Swapping side chains on a nanobody against UPF0250 protein Alvin_2866

The starting design is a nanobody modelled with all three CDR loops, and a little framework, against the bacterial UPF0250 protein Alvin_2866. Structures and outcomes here are all computed, so every verdict on binding is a prediction, not a measurement.

Target: MSDQTETLMTFPCRFAVKAMGPAGRGLEAVVVEIVSRHAEGVDETAISVRESRGGKWIAVTLTFEAHSKPQLDAIYQELSAHELVAWAL

Starting design: EVQLVESGGGLVQTGDSLRLSCAASGSTSGIELEAWFRQAPGKQRELVARVTKYGMAYYADFAKVRFTISRDTAKQTVYLQMSSLRPEDTAVYYCAVVKDDDEYWGQGTQVTVSS

Predicted starting complex, target first:
């Protein structure tokens, strides 16, 4: 079955993808790598990192120009499958 | 400061349908993701389905055909519609949200599917 979910997003748009996972294990690079496989012109300086309570998680946010829902779906599928990613948002 | 209350669990028979609800209260602004997990006795907790604030849903392979996650943003409630239930779906089902880079969990609701 195709993904028939209706979306209110208008493409292209600036989109902020976020992944949460352990600090100090290279999650930042994982996020950049995965997004860059599906998006052109990714600016690595558009990354931000925050630490959760007690340092259990970091939250890595990368903002890029998204062009379609299938592109976003592919990114989320790869992030969700990665062992360092506890949450993909 | 987010409280999650699951409801809708119970004892049902193989082939039945069941809808679980997760009501969020407290400081609910800024919720970025809502999810359902389940944990059978002696097993690790596993993802069932999740939905982002943009409405993008992801399902575990076992759930893709039989389960649907949905959200009522006006009620701050997320649902898990389960159909064609099987004994192997027996588990405690947990609601979780991500807000402000932290995770919050409900207490769980038991689903038991008899043969």
């Amino acid at each position: 079955m195709s993904d028939q979910t209706e979306t209110l997003m208008t493409f292209p748009c600036r989109f902020a993808v976020k992944a949460m996972g352990p600090a100090g294990r290279g999650l930042e690079a994982v996020v950049v790598e995965i997004v860059s496989r599906h998006a052109e012109g990714v600016d690595e300086t558009a990354i931000s990192v925050r630490e959760s309570r007690g340092g259990k998680w970091i939250a890595v946010t990368l903002t890029f120009e998204a062009h379609s829902k299938p592109q976003l779906d592919a990114i989320y599928q790869e992030l969700s499958a990665h062992e360092l990613v506890a949450w993909a948002l | 400061e987010v409280q999650l209350v699951e409801s809708g669990g119970g004892l049902v028979q193989t082939g039945d349908s069941l809808r679980l609800s997760c009501a969020a209260s407290g400081s609910t602004s800024g919720i970025e993701l809502e999810a359902w997990f389940r944990q059978a006795p002696g097993k690790q907790r596993e993802l069932v389905a999740r939905v982002t604030k943009y409405g993008m849903a992801y399902y575990a392979d076992f759930a893709k055909v039989r389960f649907t996650i949905s959200r009522d943003t006006a009620k701050q409630t997320v649902y898990l519609q389960m159909s064609s239930l099987r004994p192997e779906d027996t588990a405690v089902y947990y609601c979780a949200v991500v807000k402000d880079d932290d995770e919050y969990w409900g207490q769980g609701t038991q689903v038991t599917v008899s043969s």

Numbering runs sequentially along each chain, not by an antibody scheme. CDR1 lies over the target's strand residues Trp87 and Leu89, CDR2 meets its Phe15 and the helix bearing Tyr76, and CDR3 reaches its Lys18, Met20 and Trp87. Each mutant is compared with the parent sequence, the best design so far. All swaps are in the binder.

Q: Can E34S be regarded as beneficial for engaging the target?

A: No, it is predicted to be inconsequential, and the parent stays. Neither glutamate nor serine at this CDR1 position makes steady contact with the target.

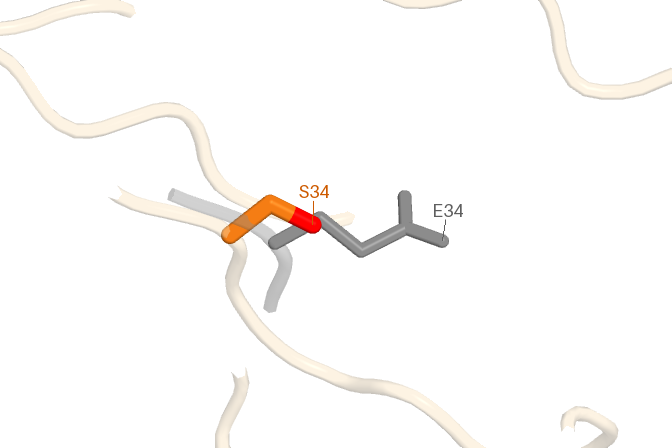
E34S, with no target residue near enough to draw; close-ups show old side chains in gray, new ones in orange and target residues in blue. Here and below, any dashes link polar atoms that lie close in one sampled model; the text follows the consensus of the predictions, so the two can differ.

Q: Might the E32W mutant be expected to bind more poorly?

A: Yes, poorer binding is expected, so it is dropped. In CDR1, tryptophan still rests on the target's Leu89 but cannot form glutamate's salt bridge to target Lys18. Some CDR2 packing also goes, though the missing charge pair is the likeliest cause.

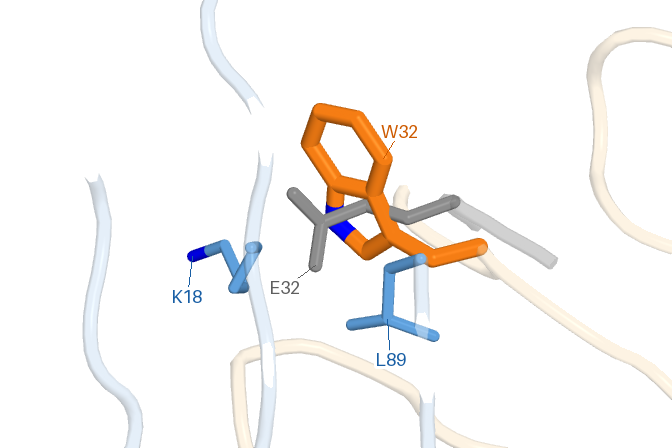
E32W beside target Lys18 and Leu89.

Q: If Y58L were the only difference from the parent sequence, would binding remain the same?

A: Yes, roughly, by prediction, and the parent stands. Leucine keeps CDR2 against the target's Gln77 but gives up tyrosine's packing on target Tyr76 and hydrogen bond to the Asp73 backbone. Those contacts seem dispensable.

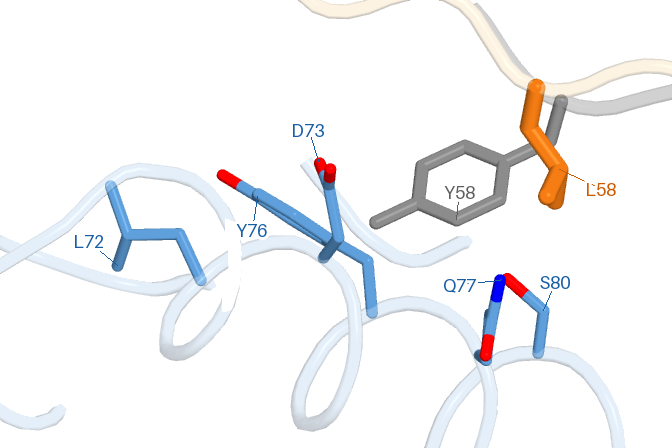
Y58L beside target Asp73, Tyr76 and Gln77.

Q: What does Y54F do to affinity?

A: Nothing meaningful; predicted affinity holds steady, and the swap is left behind. Either ring at this CDR2 position lies against the target's Met9 and Phe15, suggesting that the hydroxyl adds little.

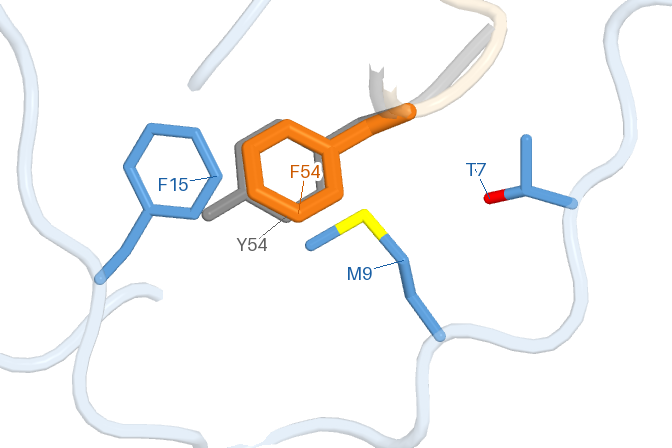
Y54F beside target Met9 and Phe15.

Q: Claim: the mutant with Y58W and V98N binds about as well as the parent sequence. True or false?

A: False; it is predicted to bind far worse and is discarded. It has no reliable modelled position on the target. Tryptophan may crowd the target's helix, or polar asparagine may suit the greasy target patch of Met20, Trp87 and Leu89 poorly, where CDR3's valine sits. The two cannot be separated.

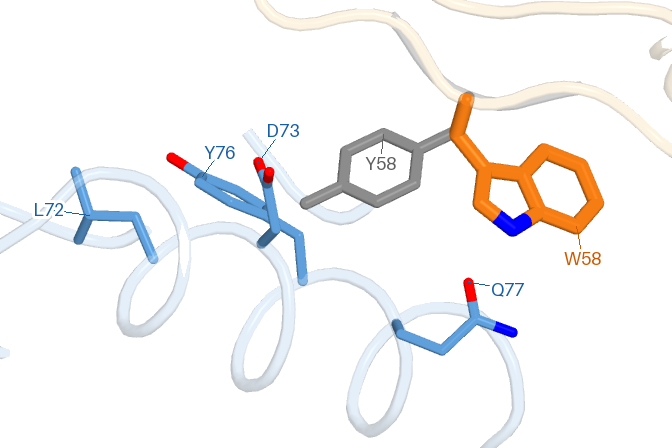
Y58W, with the mutant overlaid on the earlier design's pose, beside target Asp73, Tyr76 and Gln77.

Q: Can D102N be counted as a help to binding?

A: No, the predicted effect is negligible, so the parent remains. This CDR3 residue loses its salt bridge to the target's Arg53 but still leans on that arginine. Its charge appears optional.

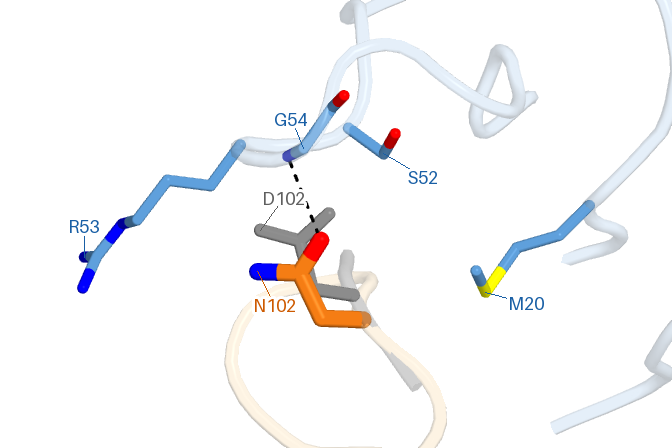
D102N beside target Ser52, Arg53 and Gly54.

Q: Might D101E with E103R be expected to weaken binding?

A: Yes, weaker binding is expected, and both CDR3 swaps are dropped. Glu101 keeps the salt bridge to target Lys18 and adds one to target Arg50. Arg103 still touches target Trp87 but loses the hydrogen bond to it and the salt bridge to target Lys56. Reversing charge near a basic surface is the plausible culprit, though it is not tested alone.

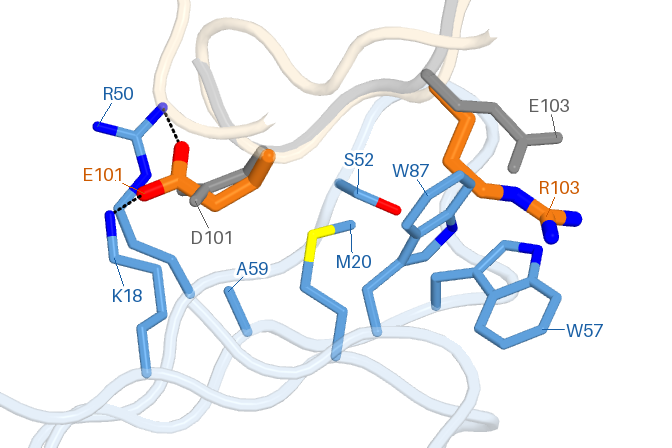
D101E and E103R among target Lys18, Met20, Arg50 and Trp87.

Q: If M56F and A57T were the only differences, would binding remain the same?

A: No, it is predicted to increase, and this mutant becomes the parent sequence. In CDR2, methionine touches the target's Phe15, Leu72 and Tyr76; phenylalanine keeps these and reaches target Met9, Lys69 and Asp73. Threonine only grazes target Gln77, while the binder's Glu103 gains a hydrogen bond to target Trp57. The ring probably fills this largely hydrophobic site better, but the gain belongs to the pair.

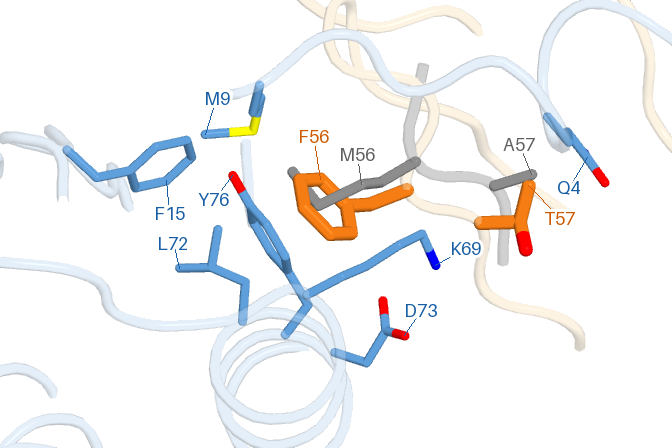
M56F and A57T near target Phe15, Leu72, Asp73 and Tyr76.

Q: What does T57I do to affinity?

A: Predicted affinity barely moves, so threonine stays. Isoleucine loses the faint touch on target Gln77 and finds no lasting partner, suggesting that this side chain matters little.

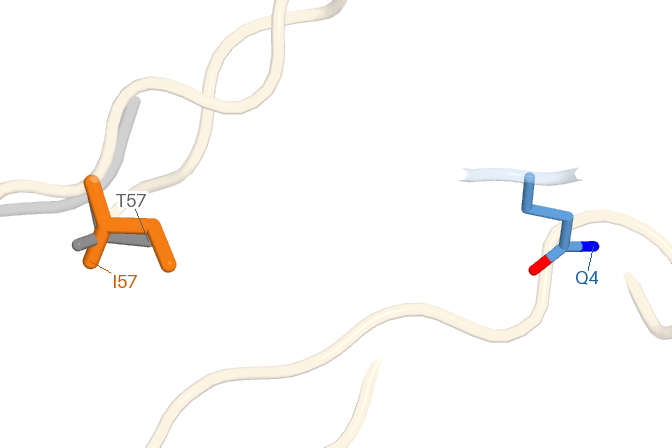
T57I near target Gln4.

Q: Claim: the mutant with D101Q and E103L matches the parent sequence in binding. True or false?

A: False; predicted binding is far worse, with no dependable pose, and the mutant is set aside. In the parent, Asp101 pairs with the target's Lys18 and Arg50, while Glu103 pairs with its Lys56 and hydrogen-bonds to its Trp57 and Trp87. Removing both acids probably strips CDR3 of its anchors.

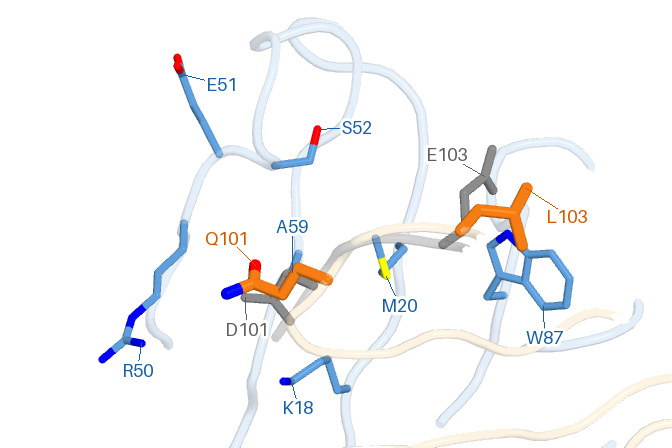
D101Q and E103L with target Lys18, Arg50 and Trp87.

Q: Can Y58F with E103V be regarded as beneficial?

A: No, the pair is predicted to be detrimental and is not kept. Phenylalanine preserves tyrosine's packing on target Gln77 and Ser80. Valine still meets target Trp87 but offers no salt bridge or hydrogen bonds, making it the likelier source of the decline.

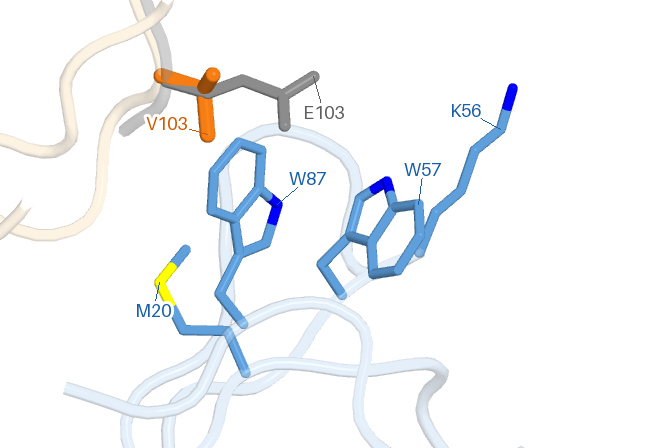
E103V beside target Lys56, Trp57 and Trp87.

Q: Might the D102I mutant be expected to bind more poorly?

A: No; binding should be similar, and the parent is unchanged. Isoleucine gives up aspartate's hydrogen bonds to the backbone of target Arg53 and Gly54 but still rests against the arginine. Again, the acid looks unnecessary.

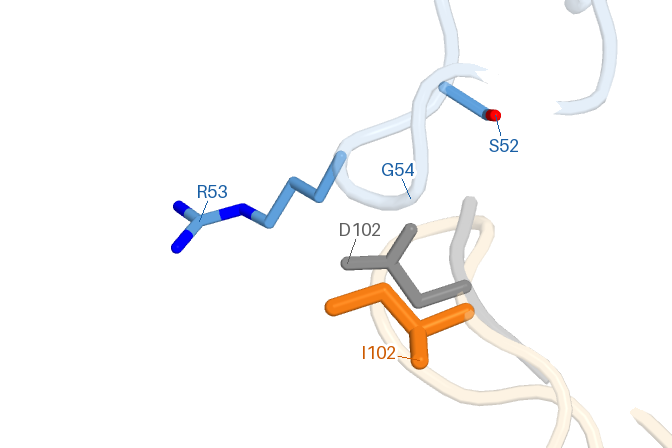
D102I beside target Arg53 and Gly54.

Q: If E34S, R50K and D102I were made together, would binding remain the same?

A: No, it is predicted to increase, and all three enter the parent sequence. Ser34 makes no steady contact, and Ile102 rests on target Arg53. In CDR2, Lys50 keeps arginine's hydrogen bond to target Ser80 and now also packs against it, while the binder's Tyr58 reaches target Ala81. E34S and D102I each look neutral alone, which hints at the slimmer lysine, but the combination may be what counts.

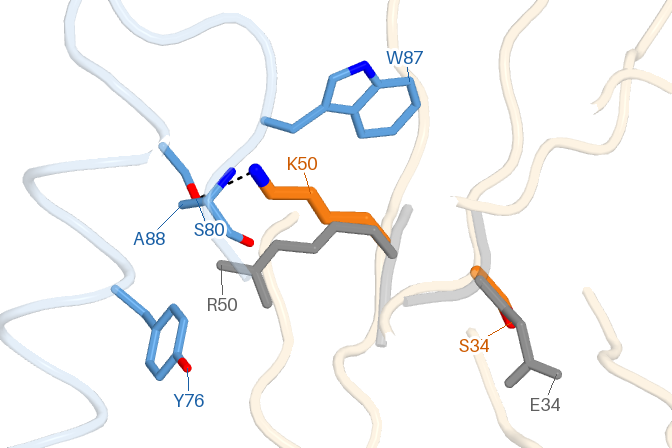
R50K and E34S near target Tyr76, Ser80 and Trp87.

Q: What do Y54F, Y58N and E103L together do to affinity?

A: They lower predicted affinity sharply and are discarded. Phe54 still sits on target Phe15, but Asn58 only brushes the helix that tyrosine covers at target Gln77, Ser80 and Ala81. Leu103 loses glutamate's salt bridge and hydrogen bonds. Since Y54F is tolerated alone in the starting design, the other two are the stronger suspects.

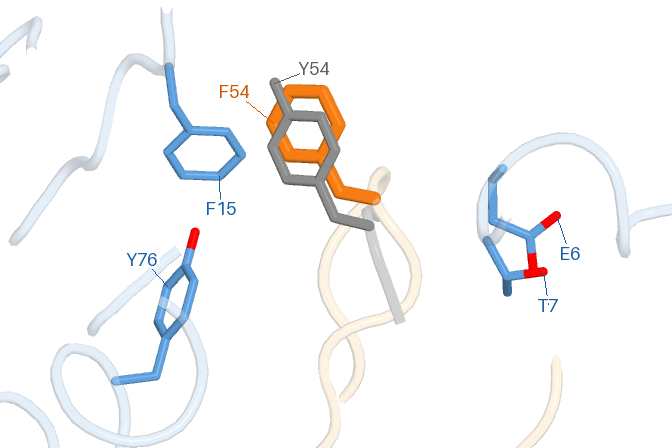
Y54F near target Thr7, Phe15 and Tyr76.

Q: Claim: the L33N mutant and the parent sequence bind about equally. True or false?

A: False; the mutant is predicted to bind worse, so leucine stays. In CDR1, asparagine keeps leucine's contact with target Trp87 and Leu89 and adds a hydrogen bond to the target's Ala88 backbone. That may not repay the cost of shedding water against a hydrophobic surface. The binder's Glu103 also loses its bond to target Trp57.

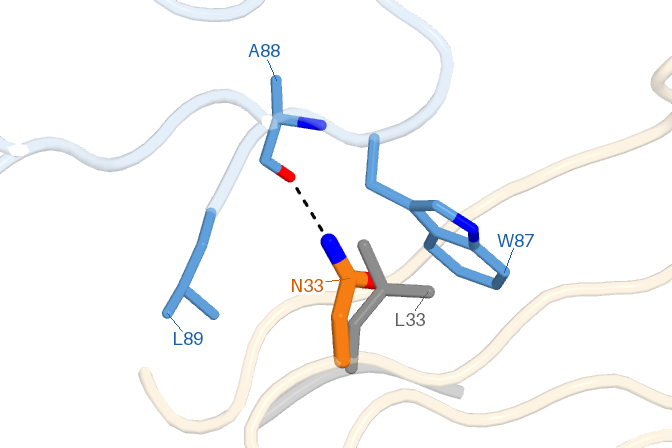
L33N beside target Trp87, Ala88 and Leu89.

Q: Can L33G be regarded as beneficial for engaging the target?

A: Yes, it is predicted to be beneficial and is carried forward. Glycine hardly meets target Trp87 and Leu89, where leucine packs. The binder's Ala96 now reaches Trp87, its Phe37 lets go, and its Lys50 switches from target Ser80 to the Ala86 backbone. The Ala96 and Lys50 changes also occur with asparagine, so the contacts do not fully explain the gain. Perhaps glycine lets the loop settle without burying a polar side chain.

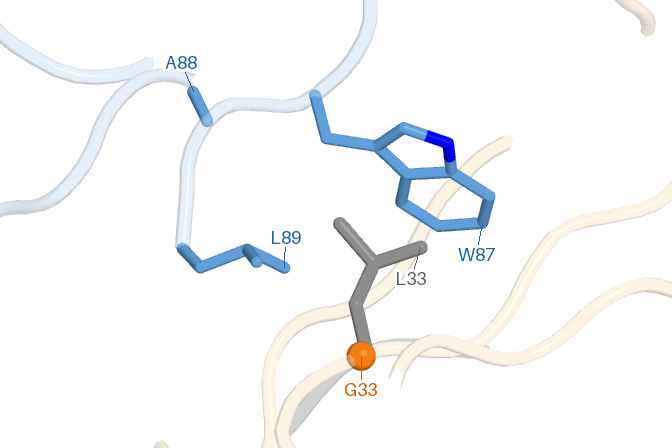
L33G beside target Trp87, Ala88 and Leu89.

The best design overall carries L33G, E34S, R50K, M56F, A57T and D102I. It has a confidently modelled interface and is predicted to bind far better than the start.

Final design: EVQLVESGGGLVQTGDSLRLSCAASGSTSGIEGSAWFRQAPGKQRELVAKVTKYGFTYYADFAKVRFTISRDTAKQTVYLQMSSLRPEDTAVYYCAVVKDDIEYWGQGTQVTVSS

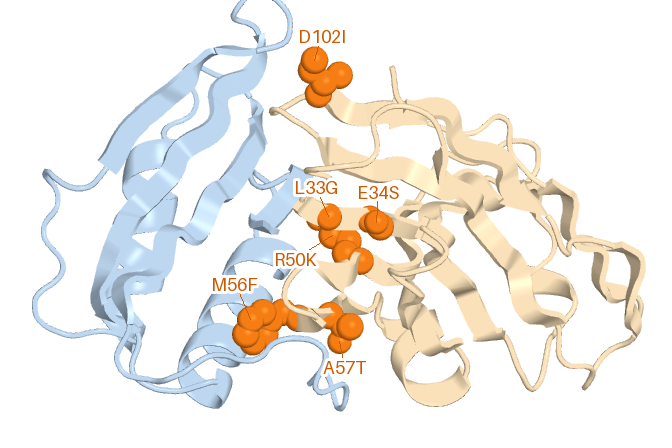
The final complex, target in pale blue and binder in pale orange, with side chains that differ from the start as orange spheres.

For this target, the predictions favor acids facing its basic residues: binder Glu32 and Asp101 at target Lys18, with Asp101 also reaching target Arg50. Binder Glu103 ends up paired with target Arg53 and hydrogen-bonded to target Trp87. Every mutant replacing Glu103 fares worse, though always with other swaps present.

They also favor hydrophobic cover: binder Val98 over target Met20, Trp87 and Leu89, an aromatic ring at 54 against target Phe15, and Phe56 and a sizeable residue at 58 along the target's helix. Glycine is preferred at binder position 33, and Lys50 belongs to a favorable combination, while positions 34, 57 and 102 tolerate the swaps tried. The changes to avoid are removing the acids at 32, 101 and 103, placing asparagine at 33 and, less certainly, placing it at 58 or 98.